# Reading the interface of a minibinder against ureidoglycolate lyase

The starting design is a helical minibinder of 78 residues that rests its second and third helices against strands and loops of its target, ureidoglycolate lyase from Hyphomicrobiales.

Target sequence: MDGKLIEIKPLESNKIAHLADVIELSDQPSFLINKGMCGRHHDLAKLEFTGKDARPIISIAESKFFELPWELNFMERHPLGSQAFIPTSDQPFLIVVAEDKNGSPDKPMAFITNGVQGINYHRNTWHGILYPLKLDQNFIIFDRDGAGSNLEEHFFENPYRLSLS

Starting binder: MSLAERFRRAFEAAAAFLRRHGANSEREARQRTRFLERSLAEGNERAVYGLFDRMVYAAQQFSRRLGEELERLLRRYL

The two are predicted to dock like this:
């Protein structure tokens, strides 16, 4: 039973770098542009759009918030493209990811963002749905449109429970 | 007909729809069936509607039209 409890921790990019990119400002920009008026934080996300008729698209998710603890019944992944979620507010949201184990997600990991972080799930990364936490939030989505099957889902036999503390 | 029987019939139709379009592998079908039966045994209607939403989403990944078609199909049972 305790193996089904997932503690939500602060998001740290180095812990999930093989699964996703955390989109955030660094201490210093990569370089200055516009005669020093703009600091560019360059190339923060590994974007992929593969398969027949693949193209990048931009969408907006208008999402209601979620209350914790949350029952995690399934995870998903997109075999043909990466998927970025960029918040339009400074409120936290939940990141849920898992390692792949023989075509299924292993034990999930859960993280809470700090209000200034976006996420790009790498192609084929197991992840949860969009989980805004305090208030309804809008997100810019940058992902794939095209032909072919771009969704795999996994429903856990027994759900996990996600909670703070 | 009981609500549970209506849910099972809706699920069977949706699952067949997804299979015809390559959106319901054998593994996915087993997992979705287990989730449905657990949700029905617990009387958890919200979870059952959540499952149907995910199946519509799976169809939408092929095209907007397929998602709409599956939504209409489900309405015939529910």
């Amino acid at each position: 039973m305790d193996g089904k409890l997932i503690e939500i921790k602060p998001l740290e990019s180095n812990k999930i770098a093989h699964l996703a990119d955390v989109i955030e400002l660094s201490d210093q920009p990569s370089f200055l542009i516009n005669k020093g008026m703009c600091g560019r934080h360059h190339d923060l996300a590994k974007l992929e759009f593969t398969g027949k008729d693949a193209r990048p698209i931009i969408s907006i998710a208008e999402s209601k918030f979620f209350e914790l603890p949350w029952e995690l019944n399934f995870m998903e992944r997109h075999p043909l493209g990466s998927q970025a979620f960029i918040p339009t507010s400074d409120q936290p949201f939940l990141i849920v990811v898992a390692e792949d184990k023989n075509g299924s997600p292993d034990k999930p990991m859960a993280f809470i963002t700090n209000g200034v972080q976006g996420i790009n799930y790498h192609r084929n990364t197991w992840h949860g749905i969009l989980y805004p936490l305090k208030l309804d939030q809008n997100f810019i989505i940058f992902d794939r449109d095209g032909a072919g099957s771009n969704l795999e889902e996994h429903f856990f036999e027994n759900p996990y429970r996600l909670s703070l503390s | 007909m009981s609500l549970a029987e209506r849910f099972r019939r809706a699920f069977e139709a949706a699952a067949a729809f997804l299979r015809r379009h390559g959106a319901n592998s054998e593994r996915e079908a087993r997992q979705r069936t287990r989730f449905l039966e657990r949700s029905l045994a617990e009387g958890n209607e919200r979870a059952v509607y959540g499952l149907f939403d995910r199946m519509v989403y799976a169809a939408q990944q092929f095209s907007r039209r397929l998602g709409e078609e599956l939504e209409r199909l489900l309405r015939r049972y529910l």

Nothing here has been measured: structures and binding outcomes alike are computed.

From helix 2, the binder's Glu28 and Gln31 hydrogen-bond to the backbone of the target strand running from Glu153 to Phe155. Binder residues Arg32, Phe35, Leu51 and Arg54 gather around that phenylalanine, with the arginines also reaching acidic target side chains. Every substitution below is made in the binder, and each design is compared with its parent, the best design so far.

## Design 1

Problem: If we swap in R27L, does the binder's predicted hold on the target change?

Solution: Not really; it is about the same, and the parent stays. Binder Arg27, on helix 2, hydrogen-bonds to the target's loop residue Ser104, which leucine only grazes. That bond appears to contribute little.

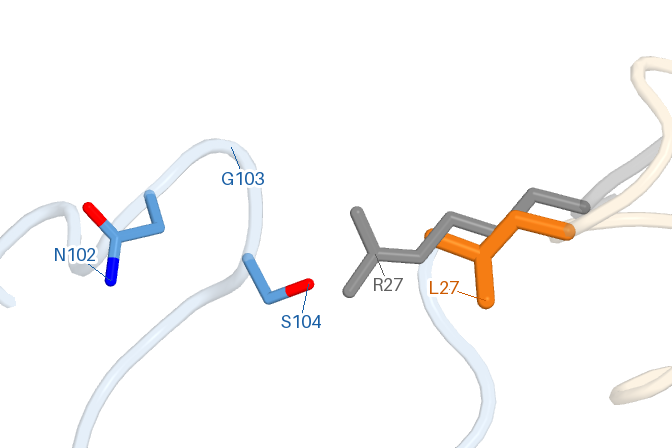
R27L is shown with the old side chain in gray, the new one in orange, and target residues Asn102, Gly103 and Ser104 in blue. Each close-up shows one of several predicted models, with close polar atoms joined by dashes; some don't hold up in repeat predictions, and the text doesn't count them.

## Design 2

Problem: Would R27T, F35T and R54E together hurt how the binder sticks?

Solution: Yes, they are predicted to hurt badly. In the parent, these positions contact target residues including Ser104, Phe155, Glu76 and Glu153, but the new design cannot be placed reliably. Turning binder Arg54 into an acid facing glutamates is a plausible cause, though the substitutions cannot be separated here.

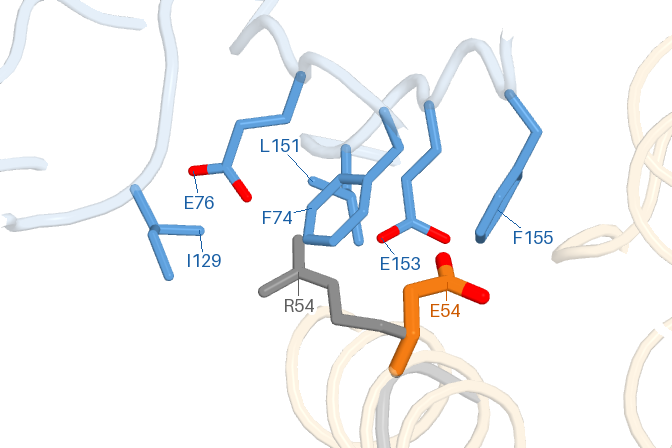
R54E is laid onto the parent's pose near target Phe74, Glu76, Glu153 and Phe155.

## Design 3

Problem: Should we expect F62V to leave binding intact, or change it?

Solution: Expect a change for the better, making this the new parent. Binder Phe62 sits in a loop and leans on target Ser149, whereas the smaller valine just brushes target Gly148 and Ser149. These contacts do not explain the gain.

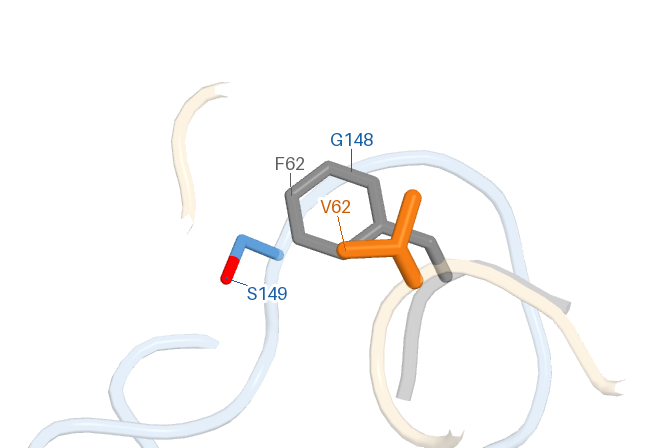
F62V is shown beside target Gly148 and Ser149.

## Design 4

Problem: Is R54D positive, negative or null for predicted affinity?

Solution: Strongly negative, most likely. Binder Arg54, on helix 3, lies against target Phe74 and Phe155 and forms salt bridges with Glu76 and Glu153. The short aspartate gives these up and brings a negative charge near target Glu153, probably repelling it. A new hydrogen bond from binder Tyr57 to target Glu76 does not compensate.

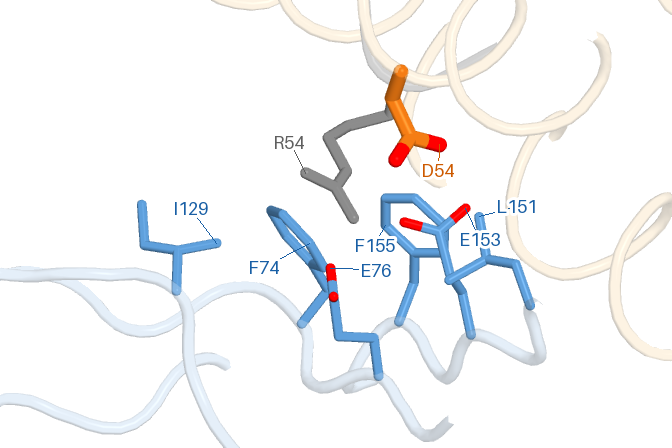
R54D is shown with target Phe74, Glu76, Glu153 and Phe155.

## Design 5

Problem: With E28M, does the binder become less sticky toward the target?

Solution: Yes, it is predicted to be far less sticky. Binder Glu28 hydrogen-bonds to the backbone of target Glu153, while methionine makes only glancing contact. A carboxylate is a good acceptor for a backbone NH, so it may pin helix 2 to the strand.

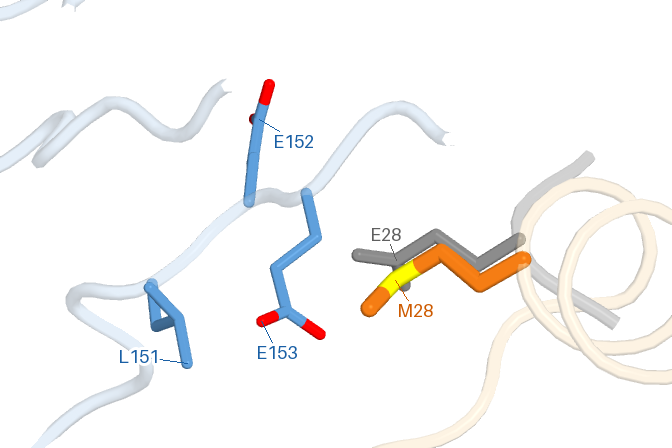
E28M is shown beside target Leu151, Glu152 and Glu153.

## Design 6

Problem: If we swap in R27Y, R54M and Y57E, does the binder hold on any differently?

Solution: Yes, its predicted hold is much weaker. In the parent, binder Arg27 bonds to target Gly103 and Ser104, Arg54 pairs with the target's glutamates, and Tyr57 rests on target Leu151. No dependable arrangement emerges for the new design, so its contacts cannot tell us which substitution matters most.

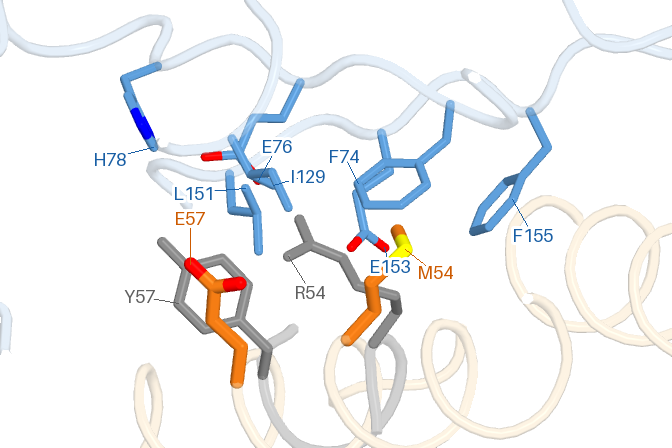
R54M and Y57E are shown with target Phe74, Glu76, Leu151 and Glu153.

## Design 7

Problem: Would Y57W hurt the binder's grip?

Solution: Yes, it is predicted to hurt. Binder Tyr57, on helix 3, sits against target Leu151. Tryptophan merely skims that residue and the target's Glu76 and Glu153, suggesting that the larger ring seats less well.

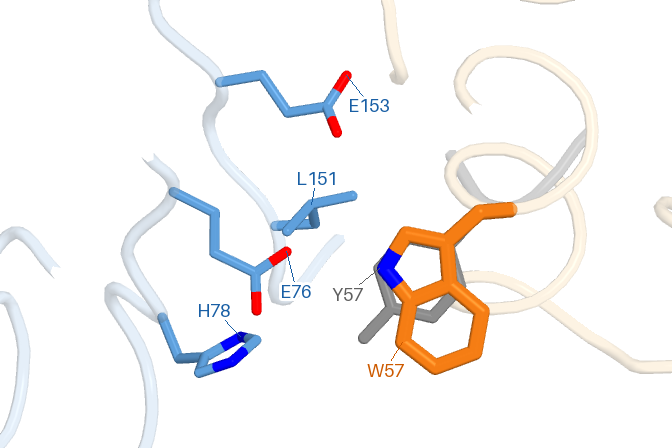
Y57W is shown with target Glu76, His78, Leu151 and Glu153.

## Design 8

Problem: Should we expect binding to stay intact with R54A, or to change?

Solution: Expect a large change for the worse. Alanine has neither the reach nor the charge that lets binder Arg54 engage the target's aromatic rings and glutamates, and the design finds no convincing placement. Since no acid is introduced, losing the arginine seems damaging enough by itself.

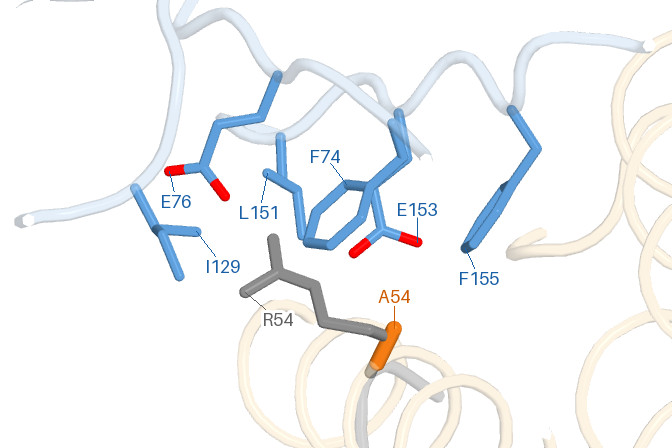
R54A is shown near target Phe74, Glu76, Glu153 and Phe155.

## Design 9

Problem: How does R38Q rate for predicted affinity: positive, negative or null?

Solution: Null, most likely, so the parent stays. Binder Arg38, on helix 2, hydrogen-bonds to target Asn73 and the backbone of Glu157; glutamine hardly reaches the latter. Binder Arg34 gains a hydrogen bond to the backbone of target Phe155, which may offset the loss.

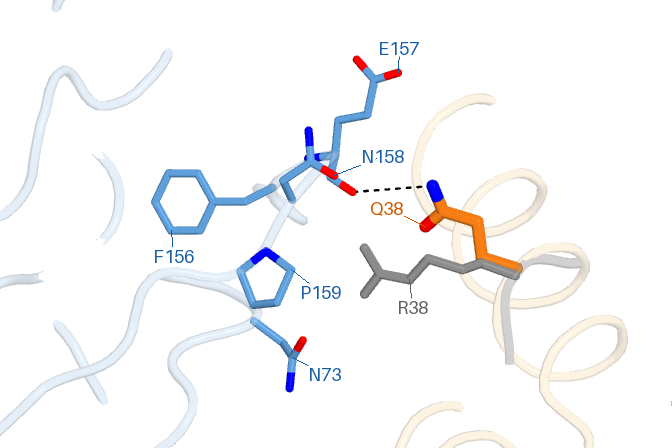
R38Q is shown with target Asn73, Glu157 and Pro159.

## Design 10

Problem: With E28Y, L51F and R54Y, does the binder become less sticky?

Solution: Yes, much less, according to the prediction. The parent uses these positions to bond to the backbone of target Glu153, cover Phe155 and pair with the target's acids. With bulky aromatic rings in their place, the binding mode is uncertain, and no single substitution can be blamed.

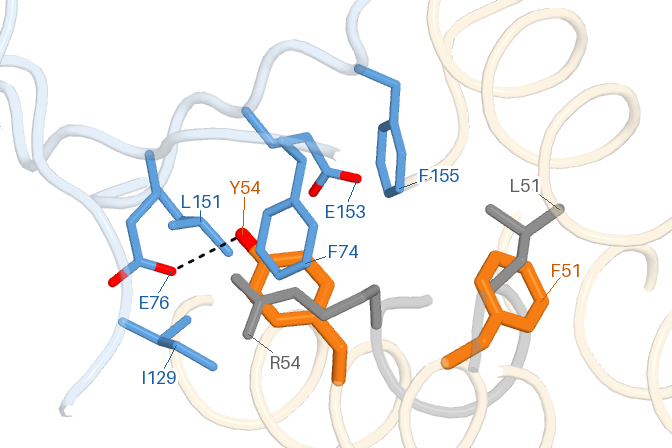
R54Y and L51F are shown near target Phe74, Glu76, Glu153 and Phe155.

## Design 11

Problem: If we swap in R32H, F35S and R54Y, does the binder's hold change?

Solution: Yes, it is predicted to loosen greatly. Each original side chain touches target Phe155, and the arginines also form salt bridges with target Glu153. The new design has no trustworthy placement, perhaps because it sacrifices nonpolar contact and charge pairing together.

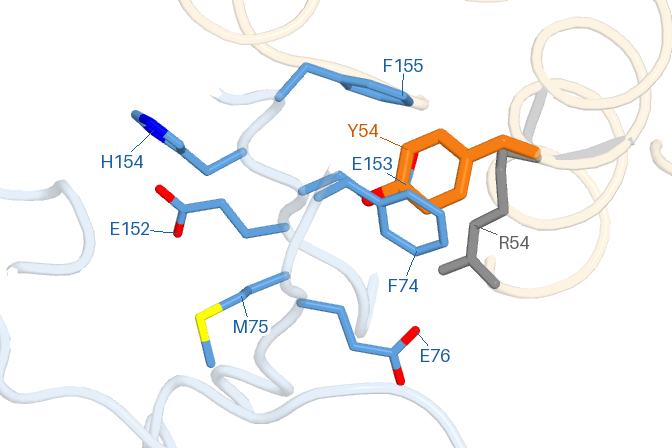
R54Y is laid onto the parent's pose beside target Phe74, Glu76, Glu153 and Phe155.

## Design 12

Problem: Would R54F hurt how the binder sticks?

Solution: Yes, it is predicted to hurt severely. Phenylalanine preserves binder Arg54's packing against target Phe74, Glu153 and Phe155, but forms no salt bridges. Elsewhere, binder Tyr57 gains a hydrogen bond to target Glu76, and binder Glu28 presses against the like-charged target Glu153. Packing alone seems unable to replace the positive charge.

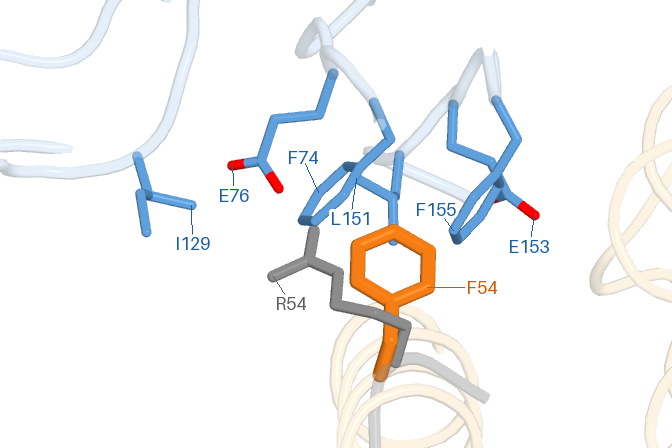
R54F is shown among target Phe74, Glu76, Glu153 and Phe155.

## Design 13

Problem: Should we expect R34K to preserve binding, or change it?

Solution: Expect a change for the worse. Binder Arg34, on helix 2, lies against target Glu157, and lysine forms a salt bridge with it instead. That exchange looks favorable, so the contacts leave the decline unexplained.

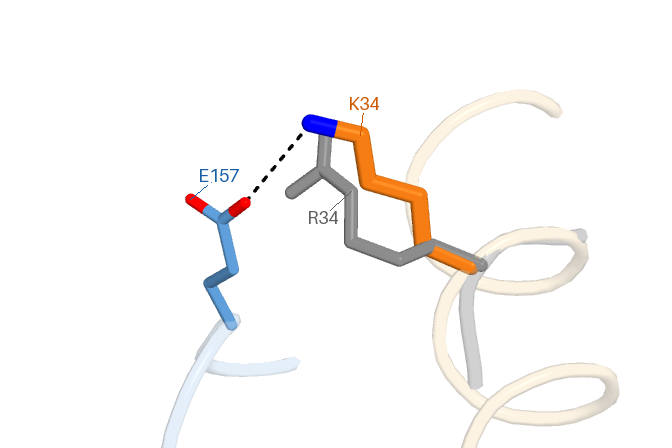
R34K is shown beside target Glu157.

## Design 14

Problem: Is E28R positive, negative or null for computed affinity?

Solution: Very negative, most likely. Binder Glu28's hydrogen bond to the backbone of target Glu153 gives way to one with the backbone of target Leu151, and binder Arg54 loses contact with target Phe155. Arginine donates hydrogen bonds where glutamate accepts them, so it probably cannot serve as the same anchor.

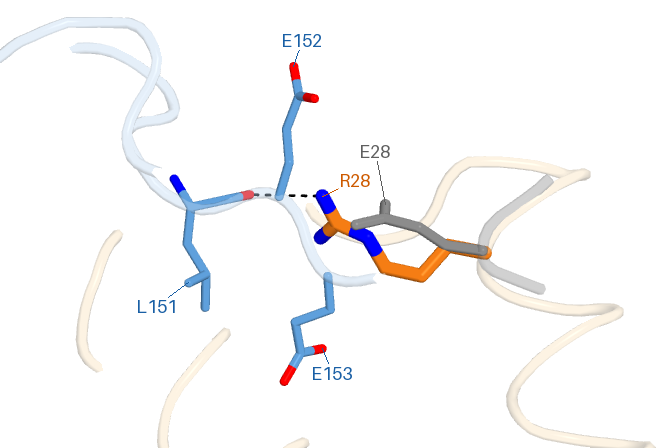
E28R is shown with target Leu151, Glu152 and Glu153.

## Design 15

Problem: With R20E, M55Q and Y77E, does the binder become less sticky?

Solution: No, it is predicted to become stickier, and all three substitutions pass into the new parent. They lie on helices 1, 3 and 4, respectively, and none makes lasting contact with the target before or after. An indirect effect on the fold or overall charge is possible, but the contacts offer no explanation.

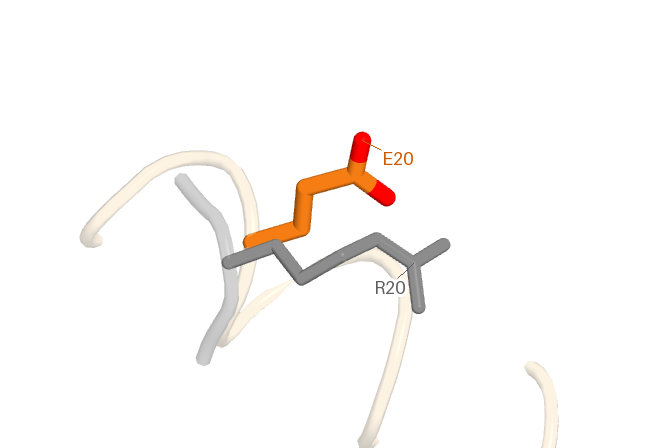
R20E is shown with no target residue near enough to draw.

## Design 16

Problem: If we swap in F35N, does the binder hold on any differently?

Solution: Yes, its modelled hold is far weaker. Binder Phe35 nestles against target Asn73 and Phe155, while asparagine touches only the latter. The binder shifts, and its Gln31 loses hydrogen bonds to target His154 and the Phe155 backbone. Binder Gly22 gains a backbone bond with target Ser149, and binder Glu28 crowds target Glu152 and Glu153. The ring probably helps keep helix 2 aligned.

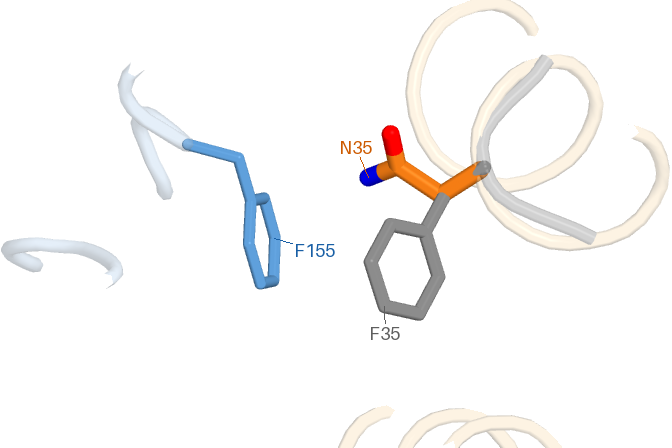
F35N is shown beside target Phe155, with the old binder laid onto the new pose.

## Design 17

Problem: Would R32K hurt the binder's grip?

Solution: No, it is actually predicted to help, and this becomes the parent. Like binder Arg32, lysine forms a salt bridge with target Glu153 and rests on Phe155. Binder Glu28 now lies close to that glutamate's like charge, and binder Arg54 stops packing against it. Nothing in these changes clearly accounts for the improvement.

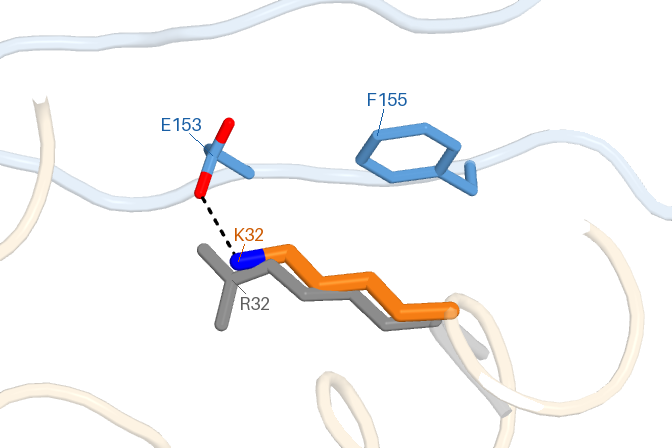
R32K is shown with target Glu153 and Phe155.

## Design 18

Problem: Should we expect E28K to leave binding intact, or change it?

Solution: Expect a sharp change for the worse. Lysine removes the like-charge pairing with target Glu153 but forfeits the backbone hydrogen bond, only brushing that residue and target Leu151. Binder Arg27 also loses its bond to target Ser104. The backbone bond seems to outweigh any relief from repulsion.

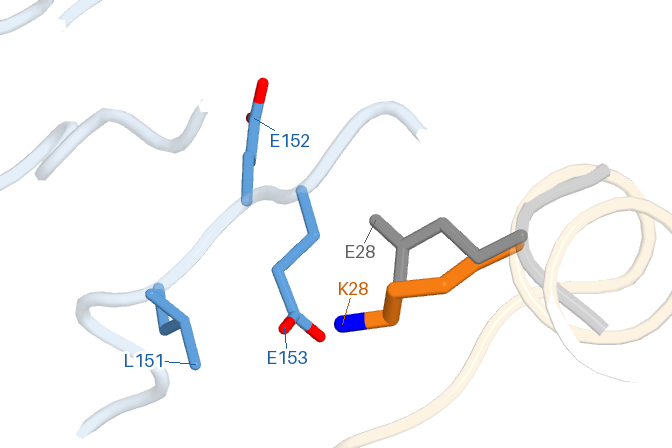
E28K is shown near target Leu151, Glu152 and Glu153.

## What this target wants from a binder

The best design overall is design 17, carrying R20E, R32K, M55Q, F62V and Y77E. It is predicted to bind far better than the starting design, and its interface is modelled with confidence.

Final binder: MSLAERFRRAFEAAAAFLREHGANSEREARQKTRFLERSLAEGNERAVYGLFDRQVYAAQQVSRRLGEELERLLRREL

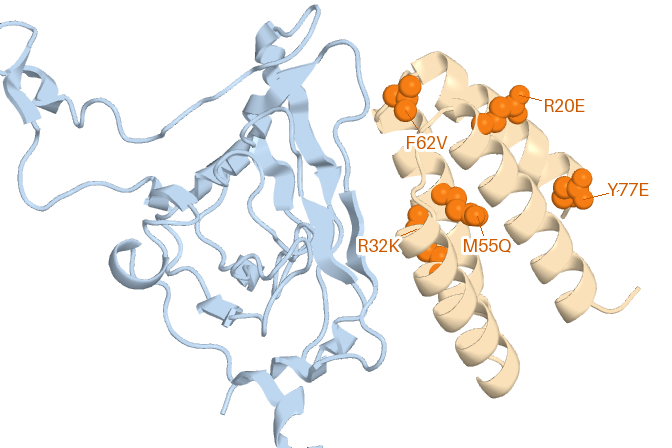
The final complex shows the target in pale blue, the binder in pale orange, and side chains that differ from the start as orange spheres.

The predictions favor a binder anchored along the target's Glu153 to Phe155 strand. On helix 2, that means glutamate at position 28 to accept a backbone hydrogen bond, phenylalanine at 35 to lie against target Phe155, and lysine in preference to arginine at 32. On helix 3, they favor arginine at 54, long enough to meet target Phe74 and charged to pair with Glu76 and Glu153, and tyrosine at 57 against target Leu151. Binder Gln31 and Leu51 also remain in the interface, though neither is tested alone.

Binder positions 27 and 38 appear more forgiving, and valine is preferred to phenylalanine at 62. The substitutions at 20, 55 and 77 are supported only as a group. The predictions argue against acidic or uncharged replacements at 54, methionine or positive residues at 28, a small polar residue at 35, tryptophan at 57 and lysine at 34.